# Side-chain replacements in a nanobody against a Haloechinothrix STAS domain-containing protein

The target was a STAS domain-containing protein from Haloechinothrix.

Target sequence, possibly one domain of the protein: MRPDTIDLSLDHPTQDVAVVTAAGVVDAATVGRLDELLAPRLSCAVSMVVLDVSRVHFLGITAVQSILAASRRMRARGGRFCLVGHPHCVERALRAANFAGQVERYSTVDEALDSHTGMLAGR

Starting nanobody, numbered sequentially rather than by an antibody scheme: QVQLVESGGSLVQPGGSLRLSCAASGRTSSIKAMGWFRQAPGKEREFVAAINWNDGSTNYADSAKGRFTLSRDNTKNTVYLQMNSLKPDDTAVYYCAAMNYSSTTANPRYYGYWGQGTQVTVSS

Here is the predicted structure of the unmutated complex.
């Protein structure tokens, strides 16, 4: 059986901000690719990570756990992790995981970028 | 490298109109969005408007909505800010700005390229 596809892209609006866009299916079969893309950004490279899930059609429990872990890792080192978008499948998965209020949420990437008033990381 | 040159700043009476232009040159293929900011003496720089180069969408500050119109000329790598119904509060140096990311964010930190500014003065 082939897994459903995930489409991922990475942009750096500035050197200290990463925007990861996910589309399609994020589940146990695909989340590893998301984790690989996020990992260098979660260590010390950026002050803010934006994960845009607006075009995600399915979000599995393993994927929710990975997103929670990414958020905690960024917060633990003083950075920000922002989840963007409110597709029904994402809202349902986050509610089922008792996730509400544990991750910074925005409706659009522009709203997340607008909120970034903190000190810029060195370049 | 990208260079931005503003023009069109002038002295106008309240209620008047001005059209600002900003021409981009150099490595213009890296430009994904352009916009305008302004700064009055003693105030922080504030967002006016931006246009996303990819899809043509625009974002306007509340102070500009209904009075200002941002447009572009794709063939010349140029954006225009048409300012109507000008008020003394619009007096400022207007800066053209550009960034290498497709966004219309109002946050100036994301704009990597800036022009030198053009003065707009609205006074009787």
């Amino acid at each position: 059986m082939r897994p459903d596809t995930i489409d991922l892209s990475l942009d750096h609006p500035t050197q200290d901000v990463a925007v990861v866009t996910a589309a399609g299916v994020v589940d146990a079969a695909t989340v590893g690719r998301l984790d690989e893309l996020l990992a260098p950004r979660l260590s010390c490279a950026v002050s803010m990570v934006v994960l845009d899930v607006s075009r995600v059609h399915f979000l599995g429990i393993t994927a929710v756990q990975s997103i929670l872990a990414a958020s905690r890792r960024m917060r633990a080192r003083g950075g920000r992790f922002c989840l963007v978008g409110h597709p029904h499948c994402v809202e349902r998965a986050l509610r089922a995981a008792n996730f509400a209020g544990q991750v910074e949420r925005y409706s659009t990437v522009d709203e997340a970028l607008d909120s970034h008033t903190g000190m810029l990381a060195g370049r | 490298q990208v260079q931005l040159v503003e023009s069109g700043g002038s002295l106008v009476q309240p209620g008047g109109s001005l059209r600002l232009s900003c021409a981009a040159s150099g490595r213009t293929s890296s430009i994904k969005a352009m916009g305008w900011f302004r700064q009055a003496p003693g105030k922080e720089r504030e967002f006016v408007a931006a246009i996303n180069w990819n899809d043509g969408s625009t974002n306007y500050a509340d102070s500009a909505k209904g009075r200002f119109t941002l447009s572009r000329d794709n063939t010349k790598n140029t954006v225009y800010l048409q300012m109507n119904s000008l008020k003394p509060d619009d007096t400022a140096v207007y800066y053209c700005a550009a960034m290498n990311y497709s966004s219309t964010t109002a946050n100036p930190r994301y704009y990597g390229y800036w022009g030198q500014g053009t003065q707009v003065t609205v006074s009787s």

None of these binders was made or tested; all structures and binding effects are predictions.

## S103D

The first variant replaced S103, in the binder's CDR3 loop, with aspartate. The serine had formed a hydrogen bond with D110, on a target helix. It would seem from the prediction that S103D left affinity far lower than that of the starting design, which remained the running best.

The variant could not be placed reliably on the target. Aspartate probably removed a hydrogen-bond donor while bringing one negative charge up against another.

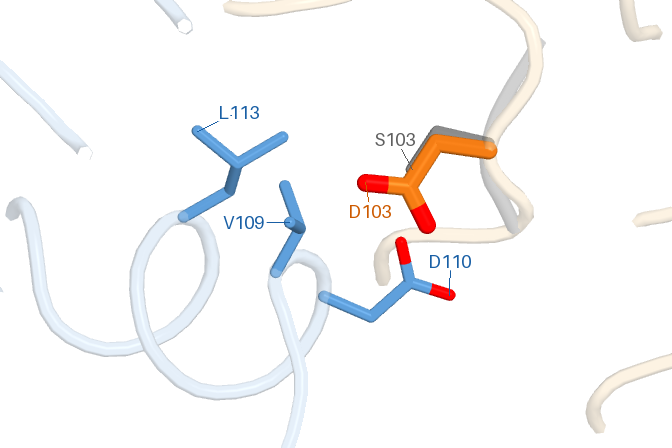
S103D laid onto the earlier pose near target V109, D110 and L113, with the old side chain gray, the new one orange and target residues blue. Each close-up shows one of several predicted models, with close polar atoms joined by dashes; the discussion ignores those that don't recur across predictions.

## R109K

The binder's R109, also in CDR3, had made a salt bridge to target D16 and had both hydrogen-bonded to and rested against target H116. The R109K variant was predicted to be about as able to bind as the running best, and it was not adopted.

Lysine kept the salt bridge and lay against target T14 and H116, without the hydrogen bond. That bond therefore appeared dispensable.

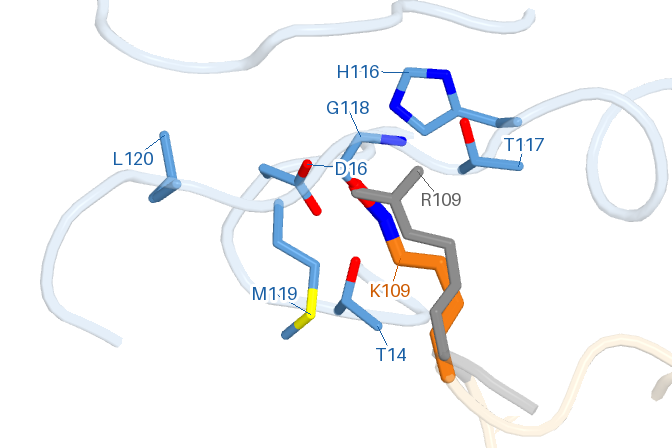
R109K beside target T14, D16 and H116.

## S103A

Alanine replaced the binder's S103, the hydrogen-bond partner of target D110. Computed binding placed S103A far below the running best, and the serine stayed.

No dependable bound arrangement emerged. Alanine is essentially serine without its hydroxyl and adds neither charge nor bulk, so the loss pointed to the hydroxyl itself as important.

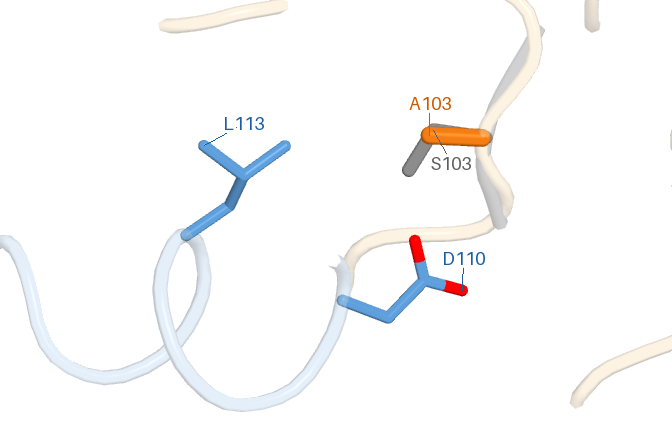
S103A laid onto the earlier pose beside target D110 and L113.

## T105K

The binder's CDR3 residue T105 had hydrogen-bonded to D114, one helical turn from D110 on the target. Given T105K, predicted binding dropped sharply, and the replacement was discarded.

The model left the binder's position uncertain. Lysine near aspartate sounds favorable, but a long, flexible side chain may have been unable to reproduce threonine's short-range hydrogen bond. Opposite charges help only when the geometry lets them meet.

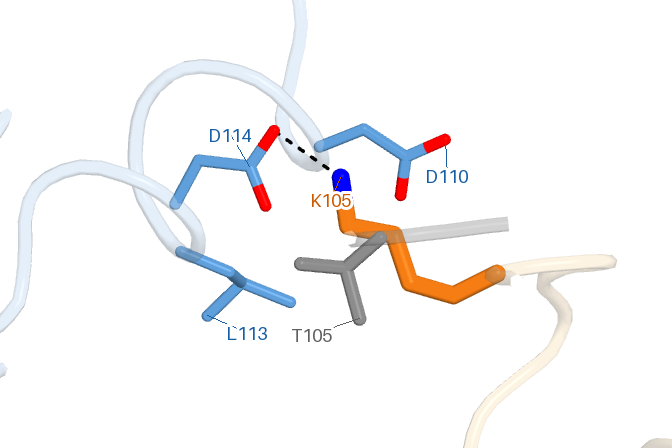
T105K near target D110, L113 and D114.

## A106R

A106, the next residue in the binder's CDR3, had hydrogen-bonded to target D114 through its backbone. It would seem that A106R left modelled affinity higher, and this variant became the running best.

Arginine preserved the backbone bond and also packed against D114. Because the original bond did not use the side chain, this position was probably free to add contact, and a positive charge suited the acidic surface.

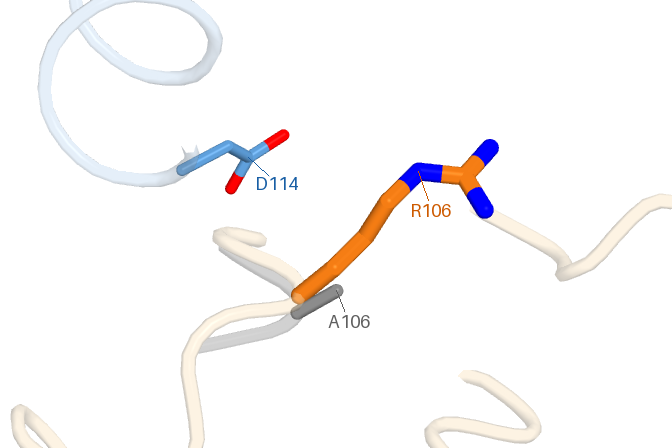
A106R beside target D114.

## Y110G

The binder's Y110, in CDR3, had covered target P13, T14, V17, L113 and H116 and hydrogen-bonded to H116. The Y110G variant was expected to be much less able to bind than the running best, so the tyrosine was retained.

The prediction did not settle on a convincing complex. Glycine probably left bare a largely nonpolar patch where the target's loops, strand and helix meet, and it may also have loosened CDR3.

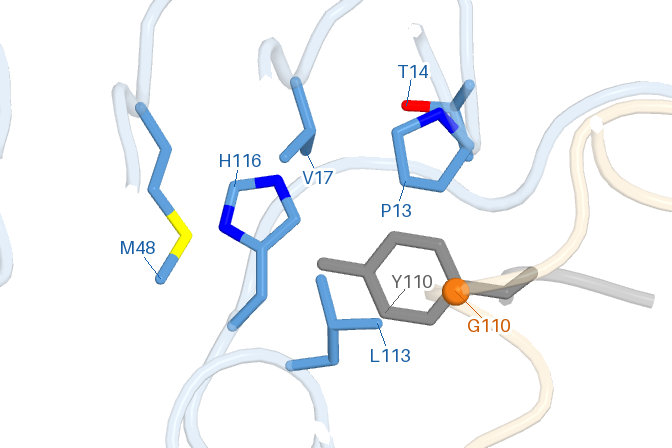
Y110G with target P13, T14, V17, L113 and H116.

## T105I/Y110G

This variant combined two binder replacements. In the running best, T105 touched target L113 as well as hydrogen-bonding to D114, while Y110 covered the patch around target P13, V17 and H116. Modelling ranked T105I/Y110G far below the running best, and neither replacement was kept.

There was no trustworthy pose to inspect. Isoleucine cannot supply threonine's side-chain hydrogen bond, but Y110G alone had already caused a large predicted loss, so the effect of T105I remained unknown.

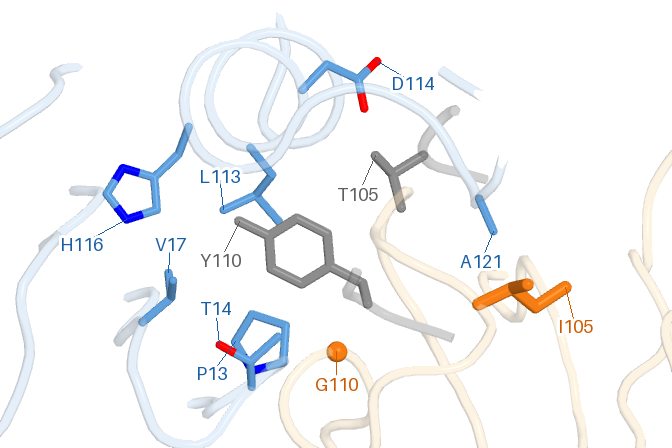
T105I/Y110G with target P13, V17, L113, D114 and H116.

## R109N/Y110F

In the running best, the binder's R109 hydrogen-bonded to the backbone and side chain of target H116 and lay against H116 and L120. Binder Y110 still covered its patch and bonded to H116. With R109N/Y110F, predicted binding rose, and both replacements joined A106R in the new running best.

Phenylalanine packed against the same target residues as tyrosine, without the hydrogen bond, suggesting that the ring mattered more than the hydroxyl. Asparagine only grazed target T14, T117, G118 and L120. These contacts did not explain the gain, and neither replacement could be credited separately.

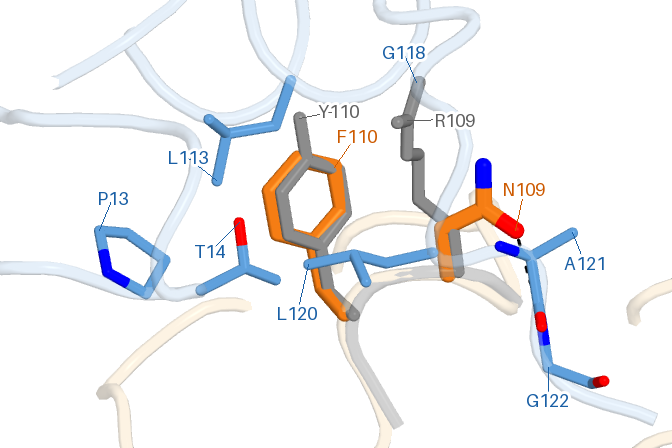
R109N/Y110F near target P13, T14, L113, G118 and L120.

## N107K

The binder's N107, in CDR3, had hydrogen-bonded to the backbone of target L113 and H116, where the helix gives way to a loop. By the prediction, N107K appeared to leave affinity lower, and it was not carried forward.

Lysine rested against target D114 but made neither backbone bond. Asparagine's short amide probably matched the spacing of those backbone groups in a way that lysine could not.

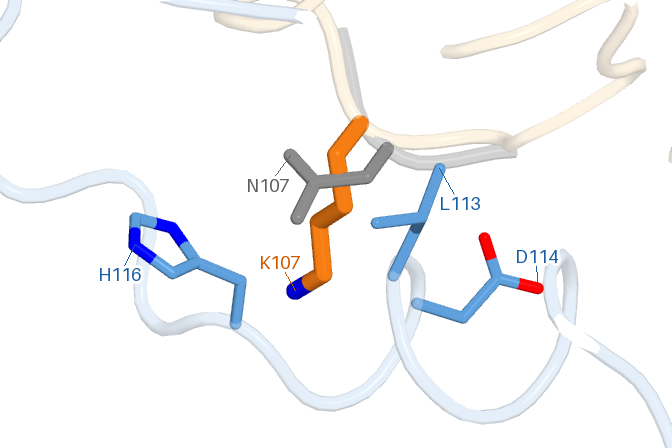
N107K beside target L113, D114 and H116.

## T104R

The binder's CDR3 residue T104 had hydrogen-bonded to target D110 through both its backbone and its side chain. The T104R variant was predicted to be better able to bind, and it became the running best, with the earlier accepted replacements retained.

Arginine kept the backbone bond and exchanged the side-chain hydrogen bond for a salt bridge to D110. As at binder position 106, the likely benefit came from adding a complementary charge while the backbone stayed anchored.

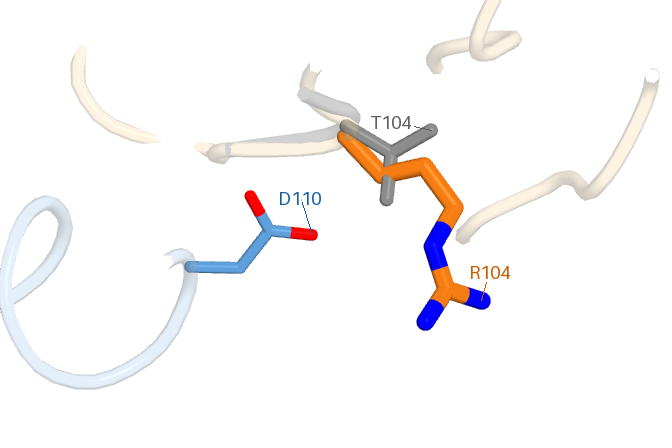
T104R beside target D110.

## R104H/N107K

Here histidine replaced the binder's R104, which held target D110 by a backbone bond and a salt bridge. Lysine replaced binder N107, the partner of the target backbone at L113 and H116. Computed binding put R104H/N107K far beneath the running best, which stayed unchanged.

No clear binding mode was found. Histidine is shorter than arginine and mostly uncharged at neutral pH, so the salt bridge was probably lost. N107K had already been unfavorable alone, however, and the two effects could not be cleanly separated.

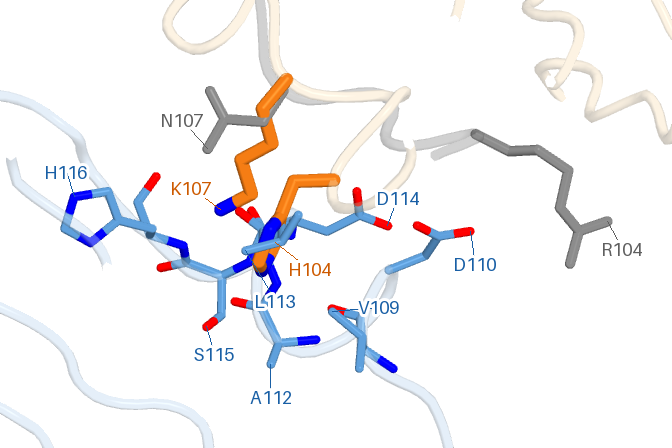
R104H/N107K laid onto the earlier pose near target D110, L113, D114 and H116.

## N107W

Tryptophan replaced the binder's N107, whose amide had bonded to the backbone of target L113 and H116. Given N107W, expected binding fell steeply, and asparagine was kept.

The complex could not be modelled with confidence. A bulky, rigid ring was probably a poor substitute for a small amide. Together with N107K, this suggested that the site called for precise hydrogen-bond geometry.

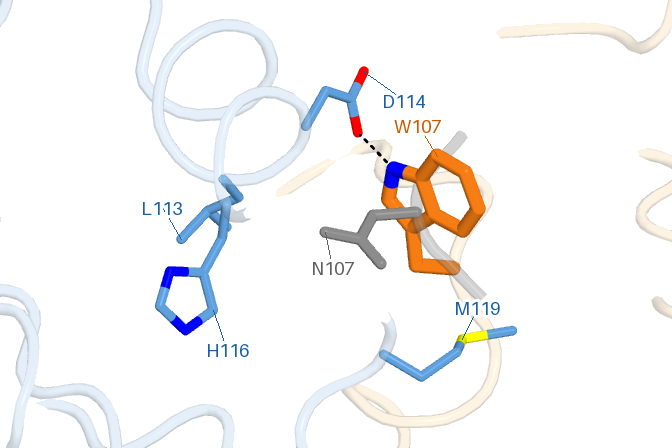
N107W near target L113, D114, H116 and M119.

## S103T/F110V

The binder's S103 had hydrogen-bonded to target D110, and its F110 had packed against target P13, T14, V17, L113 and H116. It would seem that S103T/F110V left predicted affinity much lower, and the pair was set aside.

The binder's placement was again unreliable. Threonine keeps a hydroxyl but adds a methyl branch, while valine gives up the aromatic ring. Either could have contributed, and this variant could not distinguish them.

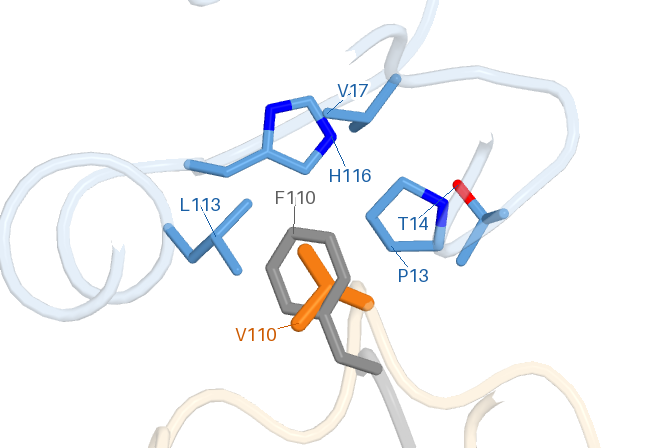
The F110V replacement with target P13, T14, V17, L113 and H116.

## F110V

This variant changed only the binder's F110, the ring spanning target P13, T14, V17, L113 and H116. F110V was predicted to leave the binder far less able to bind, and phenylalanine stayed.

Valine reached only target L113 and H116. Elsewhere, binder R104 lost its salt bridge to target D110, and binder R106 no longer packed against target D114. The ring therefore seemed both to cover the patch and to position the rest of CDR3. This loss could also account for the preceding result, leaving S103T unresolved.

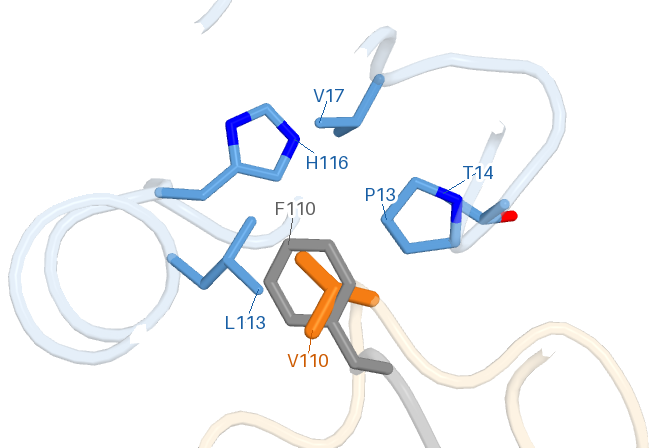
F110V beside target P13, T14, V17, L113 and H116.

## Y101D

In the running best, the binder's CDR3 residue Y101 lay against target D11, P13, V109 and L113. Modelling placed Y101D far below the running best, and the tyrosine was retained.

The prediction offered no credible docked arrangement. Aspartate probably removed a broad packing surface while putting a negative charge beside nonpolar residues and the target's acidic D11.

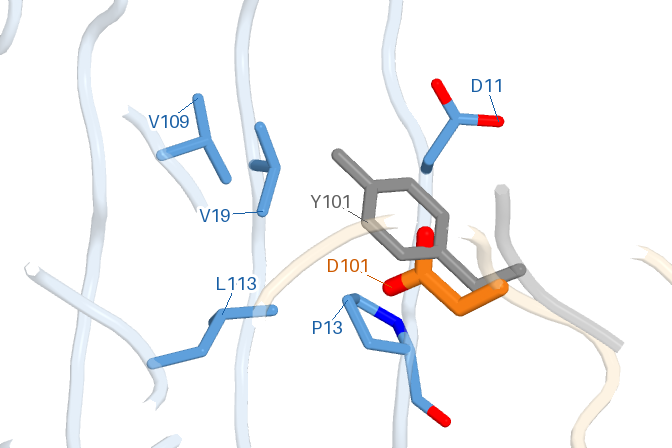
Y101D laid onto the earlier pose near target D11, P13, V109 and L113.

## S103W

Tryptophan replaced the binder's S103, which had hydrogen-bonded to target D110. With S103W, predicted binding dropped, and the variant was not adopted.

The new ring packed against target P13, V19, V109 and L113, but the bond to D110 was gone. Binder Y101 lost contact with target V109 and L113 and gained a hydrogen bond to the backbone of target H12, while binder T105 came against L113. Tryptophan seemed to take over part of Y101's surface. That packing may explain why it fared less poorly than alanine or aspartate had, without making up for the hydroxyl.

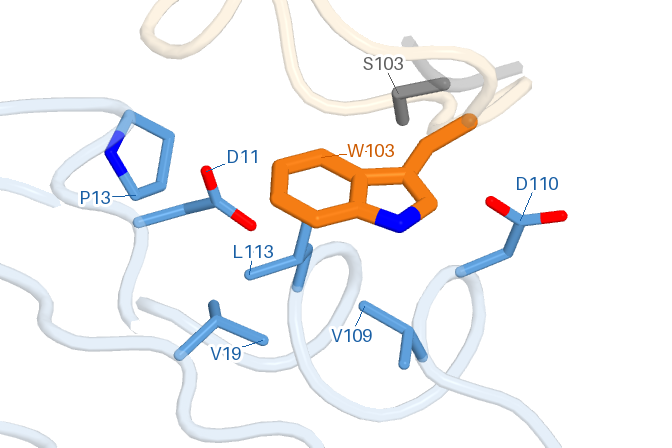
S103W among target P13, V19, V109, D110 and L113.

## The final design

The best design overall carried T104R/A106R/R109N/Y110F. It was predicted to bind far better than the starting nanobody, with moderate confidence in the modelled interface. In that model, binder R106 also formed a salt bridge with target D114.

Final sequence: QVQLVESGGSLVQPGGSLRLSCAASGRTSSIKAMGWFRQAPGKEREFVAAINWNDGSTNYADSAKGRFTLSRDNTKNTVYLQMNSLKPDDTAVYYCAAMNYSSRTRNPNFYGYWGQGTQVTVSS

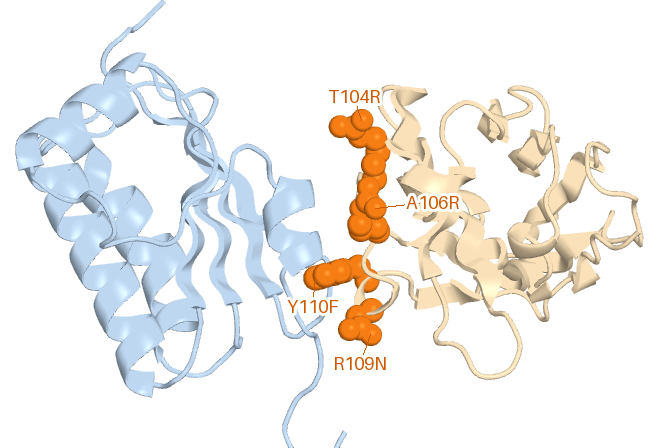
The whole final complex, with the target pale blue, the binder pale orange and the side chains that differ from the start as orange spheres.

## What this target wants from a binder

The predictions favored a CDR3 that combined aromatic packing with polar contacts along the target's acidic helix. Binder position 110 needed an aromatic ring, with or without a hydroxyl, over target P13, T14, V17, L113 and H116. Tyrosine at binder position 101 covered the adjoining surface.

Along the helix, the predictions favored arginine at binder positions 104 and 106, where the backbone already held target D110 and D114. Short polar side chains were preferred between and beside them: serine at 103 for target D110, threonine at 105 for target D114, and asparagine at 107 for the target backbone. Binder position 109 appeared more tolerant.

The changes to avoid, on these predictions, were shrinking the aromatic residues, placing aspartate near the target's acids, and trading a short hydrogen-bonding side chain at 103, 105 or 107 for bulk or charge.